The surface covered by this nanobody is a patch of short helices, loops and strand on an NAD(P)-dependent oxidoreductase from Escherichia coli, where methionines lie among charged and polar side chains. All structures and binding changes here are computed predictions, not measurements.

Target: GYWGESHGCELQGKRIGLVGYGNIGKILAKRLSGFDVELLAFDKQPDYQVADKAGVQFVSIEDIFMQSHVIIVLLPFSSGLENFISHKYLSMMRNGALIINVARGKLLD

Starting nanobody: QVQLVESGGGLVQAGGSLRLSCAASGSTAGIDVMGWYRQAPGKQRELVAAINSRGNILYADSVKGRFTLSRDNAKNTVYLQMNSLKPEDTAVYYCNVITWRVYWGQGTQVTVSS

The predicted pose of the binder on its target:
């Protein structure tokens, strides 16, 4: 069967936006760099050297929401971040774009 | 399945203007986002401007007020009007189109002399 190849082909040519580029974001970017994908990231303290090696381009949060096929949210949640993914950003999303929120361990490892 | 043809680059003196165009052909029915990135030697490619099918437009802070992006849906063409050009605008400008996947043009050189 083509299970693994089908998953790889579904990512091929896609643009993936990482909201947060900390330890998890860097690991994900490294793993994703093995697929034919383009990687964007937003972080308040961008690590440009690690990003350059992984092929990650830092952009604004608006850029991520407007241009990404998949958005992966990796920011730590606190009381000040509950509305970070606001209606404004959601209204800019591509039709059919996917948001994956891993900030509170909601995805199984 | 999408081919992109860029035009309009060249050499211009500081303060001058250029208009870039990018025409998409092939499987164009699913085009959502069209825009421009640029890359200067030794630097990462950076977004210049992008427009989606709903009319939302984003500009890089460095070009706001000087560049205007527009889109002709009938021709599947995006235009970047670049006014008040500065030497730091010198770069290869790449057309970028997003459908179910990302497509790039081959790039057009813009050189702004002092």

Numbering is sequential along each chain, rather than by an antibody scheme. Replacements are always in the binder, and each mutant is made from and compared with the reference, the best design so far.

## Positions 54 and 98

True or false: R54L with I98V is predicted to outperform the reference? False, it underperforms. In CDR2, R54 hydrogen-bonds to the backbone of target S91, M92 and M93, whereas leucine only grazes S91. In CDR3, the smaller V98 stays against target R94 but trades Q67 for H69. The lost hydrogen bonds are a likely cost, though neither replacement is tested alone.

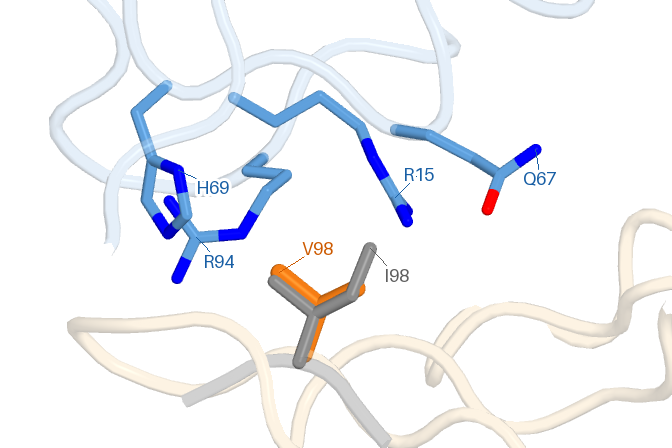
I98V, with the old side chain gray, the new one orange, and target R15, Q67, H69 and R94 blue. These views use one predicted model apiece and draw its polar contacts as dashes; the text counts only contacts that most of the models share.

## Positions 52 and 101

Does N52L with R101W make a better binder? No, it is predicted to be far poorer. N52 in CDR2 rests against target M66, while R101 in CDR3 lies against target G13 and forms a salt bridge with D36. Both become hydrophobic, and the mutant cannot be placed reliably, so its contacts are unknown.

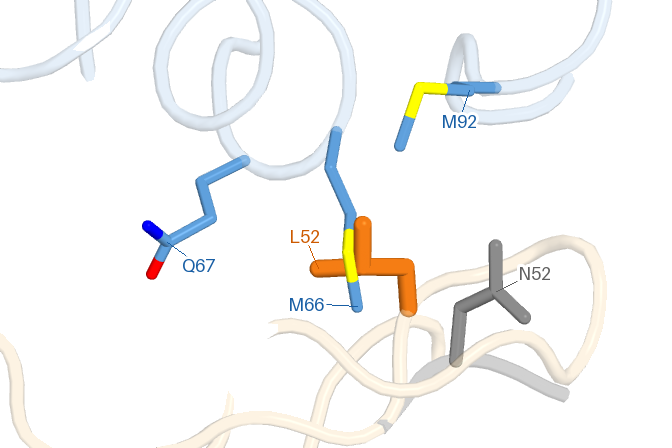
N52L laid onto the reference pose, near target M66, Q67 and M92.

## Positions 54 and 101

Keep, cut or indifferent: R54L with R101H? Cut; predicted binding worsens. L54 makes no lasting contact, and H101 merely brushes target R15, giving up the D36 salt bridge. The binder shifts, losing framework hydrogen bonds to target D52, Q57 and Q67. Neither replacement seems able to supply arginine's long polar reach.

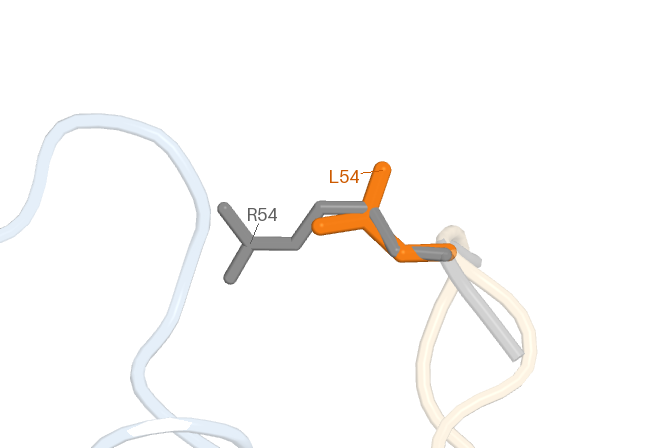
R54L, with the old binder laid onto the new pose and no target residue close enough to draw.

## Position 52

Is N52I worse at binding the target? Yes, it is predicted to be far worse. Asparagine sits against target M66, but with isoleucine no dependable pose emerges. This replacement suffices for the loss, suggesting that the site suits a polar side chain despite the neighboring methionine.

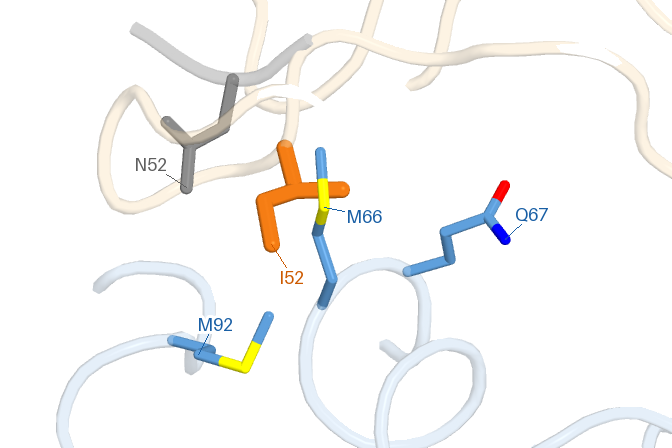
N52I laid onto the reference pose, near target M66, Q67 and M92.

## Positions 96 and 101

Does N96E with R101N bind less well than the reference? Yes, less well in the prediction. In CDR3, E96 turns a hydrogen bond with target R15 into a salt bridge, while N101 exchanges the D36 salt bridge for a hydrogen bond to target K14. Binder V102 also loses its backbone bond to target G13. The new charge pair apparently cannot offset the losses.

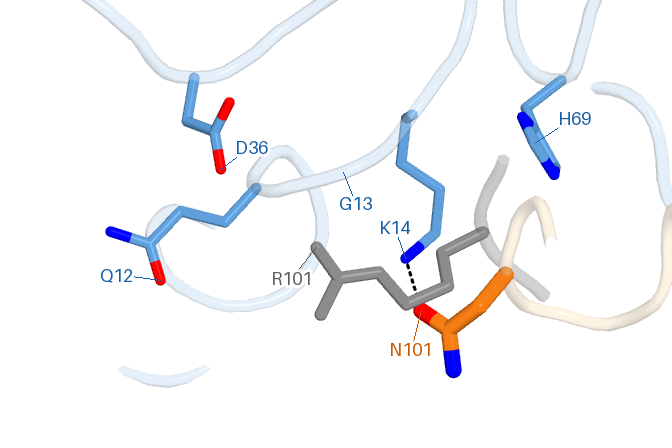
R101N among target Q12, G13, K14, D36 and H69.

## Positions 54 and 58

True or false: R54W with L58Y is expected to outperform the reference? False, it falls far short. R54 bonds to the target backbone, and L58 in CDR2 nestles against target E62, D63, M66 and M92. With two large rings there, the binder's placement becomes uncertain. Crowding or lost hydrogen bonds could be responsible.

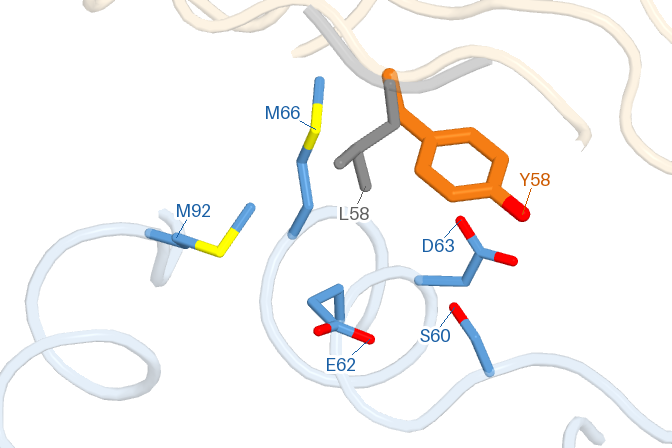
L58Y laid onto the reference pose, near target E62, D63, M66 and M92.

## Positions 33 and 58

Does V33W with L58V make a better binder? Yes, it is predicted to be better, and it becomes the reference. In CDR1, valine hardly reaches target M66, but tryptophan lies across M66 and M92 and hydrogen-bonds to the M92 backbone. V58 retains only M92. The pose shifts, shedding framework hydrogen bonds while binder D32 gains one to the backbone of target N95. A broad ring suits flexible methionines, and the smaller valine may make room for it.

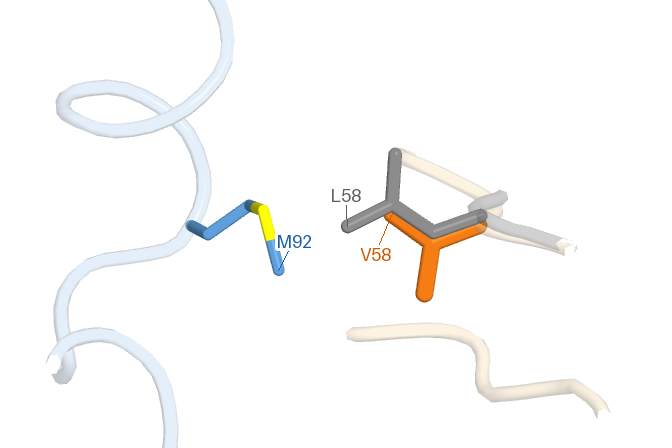
L58V beside target M92, with the old binder laid onto the new pose.

## Positions 33 and 58 again

What is the call on W33I with V58L: keep, cut or indifferent? Indifferent; predicted binding is about flat, so the reference stays. I33 touches only target M66, while L58 spreads over target E62, K88 and M92. Binder D32 loses its salt bridge to target R94. The wider leucine contact may compensate, so tryptophan is not the only workable choice at 33.

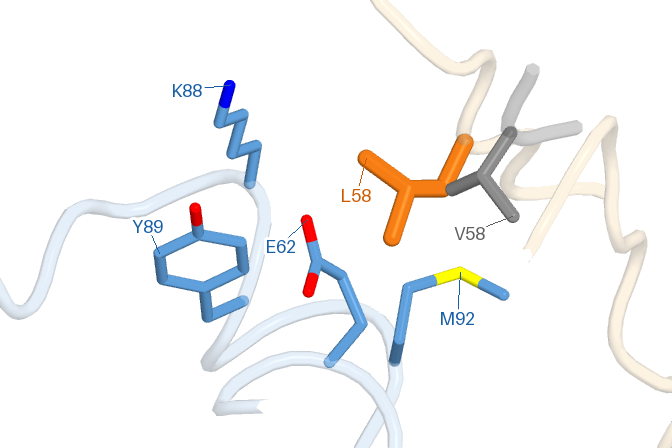
V58L beside target E62, K88, Y89 and M92.

## Positions 30 and 52

Is G30N with N52H worse at binding? No, it is predicted to be better, and both replacements carry forward. Position 30 in CDR1 has no persistent contact before or after. H52 hydrogen-bonds to the backbone of target M93, where N52 bonded to that of S91, and binder R54 lets go of M93. Histidine, still polar, is the likelier contributor, but it is not tested alone.

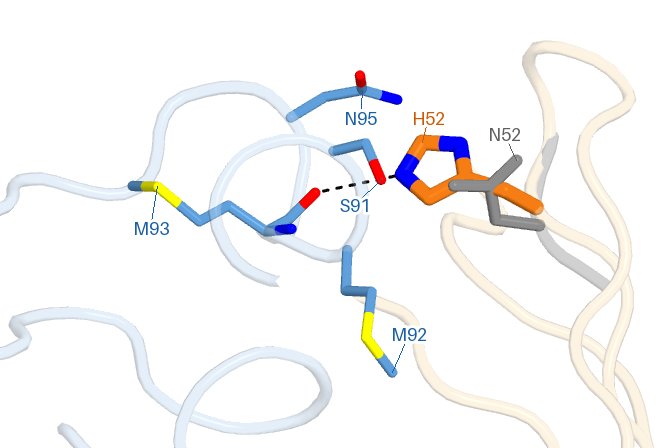
N52H beside target S91, M92, M93 and N95.

## Positions 33 and 100

Does W33A with W100D bind less well? Yes, far less well by prediction. A33 scarcely reaches target M66 and loses M92. In CDR3, W100 covers target G13, K14 and H69, with backbone hydrogen bonds to R15 and H69; aspartate makes only glancing contacts. Removing both rings probably strips away too much buried surface.

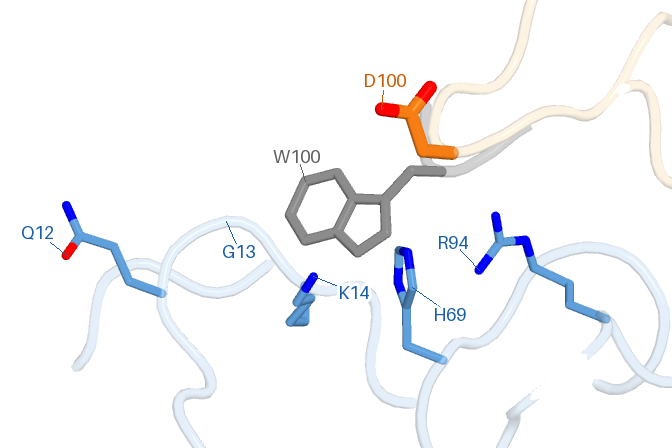
W100D near target G13, K14, H69 and R94.

## Positions 29 and 98

True or false: A29S with I98D is predicted to beat the reference? False, it does far worse. A29 in CDR1 has no regular partner, whereas I98 fits against target M66, Q67 and R94. The mutant finds no trustworthy pose. Burying a charge in that snug site is the likelier problem, even with an arginine nearby.

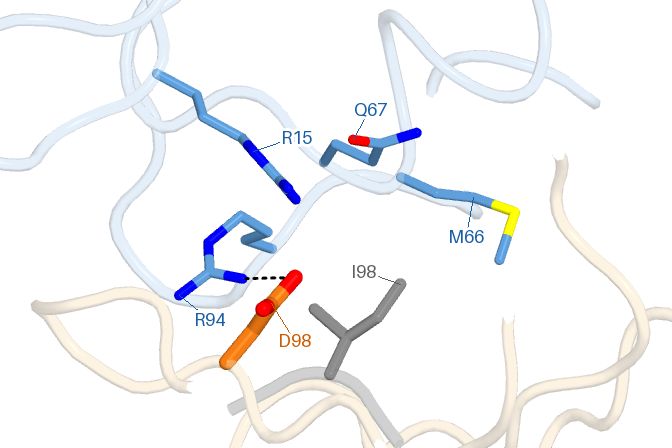
I98D near target R15, M66, Q67 and R94.

## Positions 32 and 101

Does D32Q with R101Q give a better binder? No, a far poorer one is predicted. D32 in CDR1 forms a salt bridge with target R94 and hydrogen bonds with N95; neutral glutamine holds neither. R101 only skims target R15 in this reference, while Q101 meets target G96, A97 and L98 in a different pose. Losing the aspartate anchor plausibly matters most.

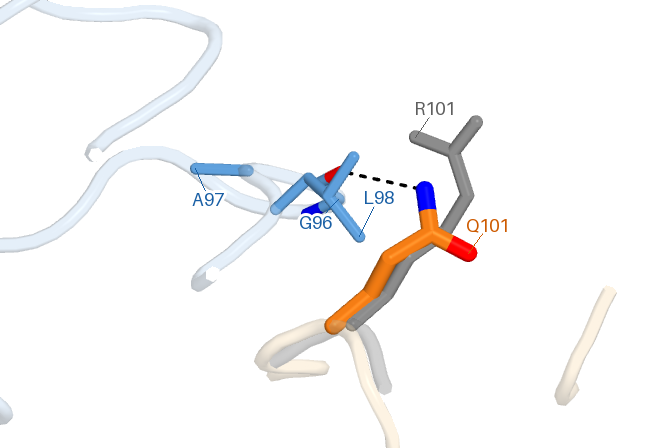
R101Q near target G96, A97 and L98, with the old binder laid onto the new pose.

## Position 99

Keep, cut or indifferent: T99Q? Indifferent; predicted binding hardly moves, and threonine stays. This CDR3 position hydrogen-bonds to target R94 through its own backbone, which glutamine does equally well.

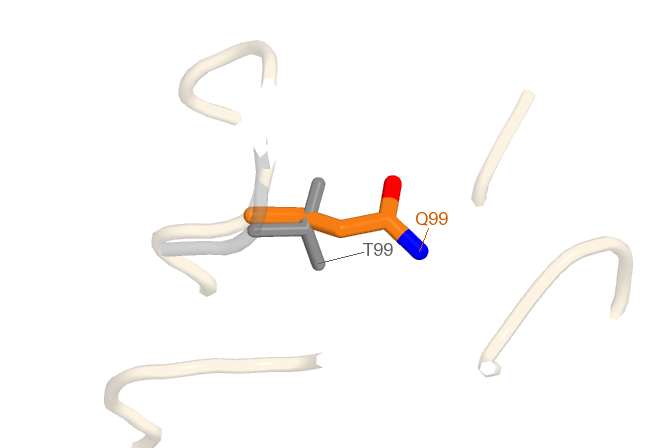
T99Q, with no target residue close enough to draw.

## Position 102

Is V102I worse than the reference? No, its predicted binding is better, and it becomes the reference. Both side chains lie against target R15 and Q67 from CDR3. The partners are unchanged, so the gain presumably comes from isoleucine's extra carbon filling the space more closely.

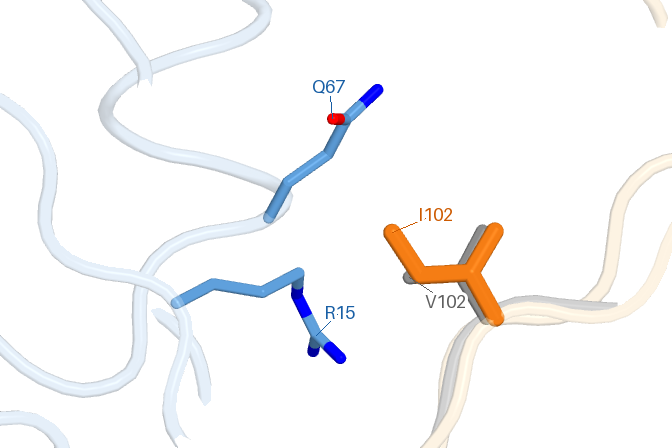
V102I against target R15 and Q67.

## Position 99 again

Does T99Y bind less well? Yes, it is predicted to, and it is dropped. Tyrosine keeps the backbone bond to target R94 and adds one to R15, but binder W100 loses touch with target G13. The ring may disturb its neighbor in a way glutamine does not.

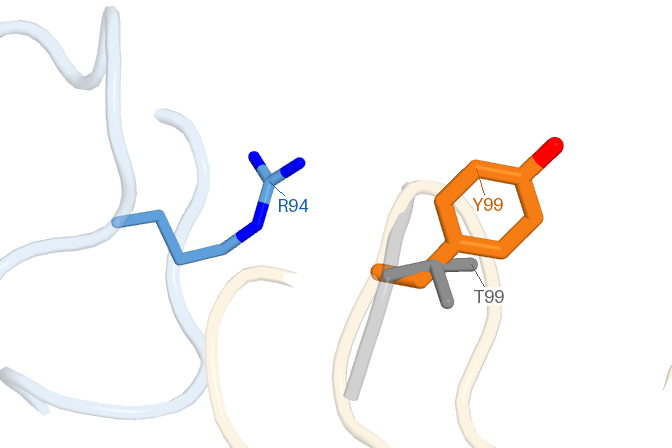
T99Y beside target R94.

## Positions 33 and 56

True or false: W33F with N56D is expected to outperform the reference? False, it is far weaker. F33 still covers target M66 and M92 but cannot hydrogen-bond to the M92 backbone. In CDR2, D56 loses asparagine's light touch on target S91, and binder W100 slips from target G13. The earlier I33 mutant also lacked that hydrogen bond yet tied, so the new charge may contribute; contacts alone do not explain so large a drop.

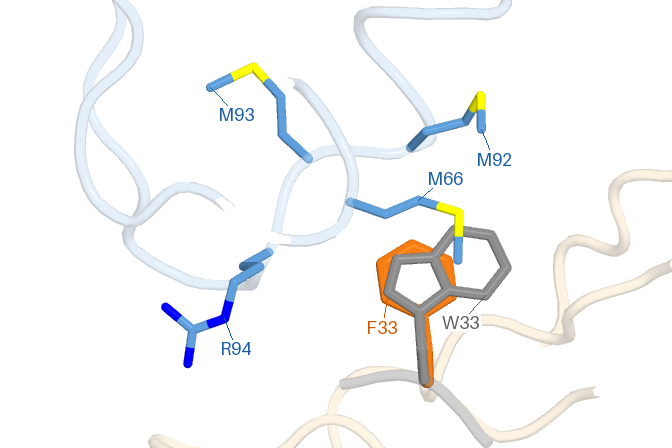
W33F beside target M66, M92, M93 and R94.

## What this target wants

The best design carries G30N, V33W, N52H, L58V and V102I. It is predicted to bind far better than the start, with moderate confidence in the modelled interface.

Final nanobody: QVQLVESGGGLVQAGGSLRLSCAASGSTANIDWMGWYRQAPGKQRELVAAIHSRGNIVYADSVKGRFTLSRDNAKNTVYLQMNSLKPEDTAVYYCNVITWRIYWGQGTQVTVSS

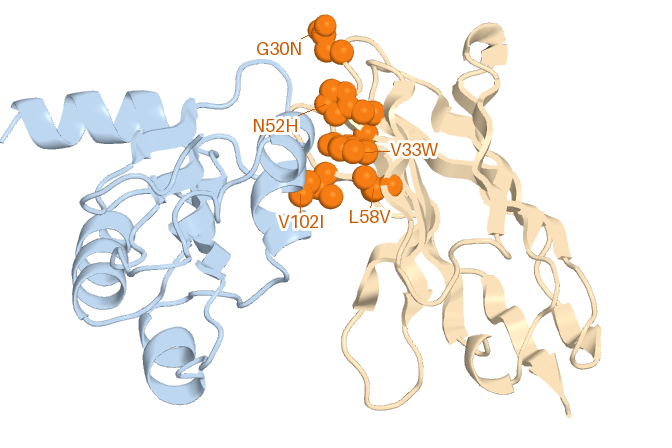
The final complex, with the target pale blue, the binder pale orange and the side chains that differ from the start as orange spheres.

The predictions favor hydrophobic cover for target M66 and M92, from binder W33 with V58 or from I33 with L58. Along the target's S91 to N95 stretch, they favor polar partners: an acidic D32 for R94 and N95, and the hydrogen-bonding H52 and R54 for the exposed backbone. In CDR3, they favor I98 against target M66 and R94, W100 over target G13, K14 and H69, and I102 against target R15 and Q67. Position 99 works through its backbone and accepts threonine or glutamine.

They argue against isoleucine at 52 and tyrosine at 99, each tested alone. Paired replacements also caution, less directly, against hydrophobic residues at 54, a neutral residue at 32, alanine at 33, and aspartate at 56, 98 or 100.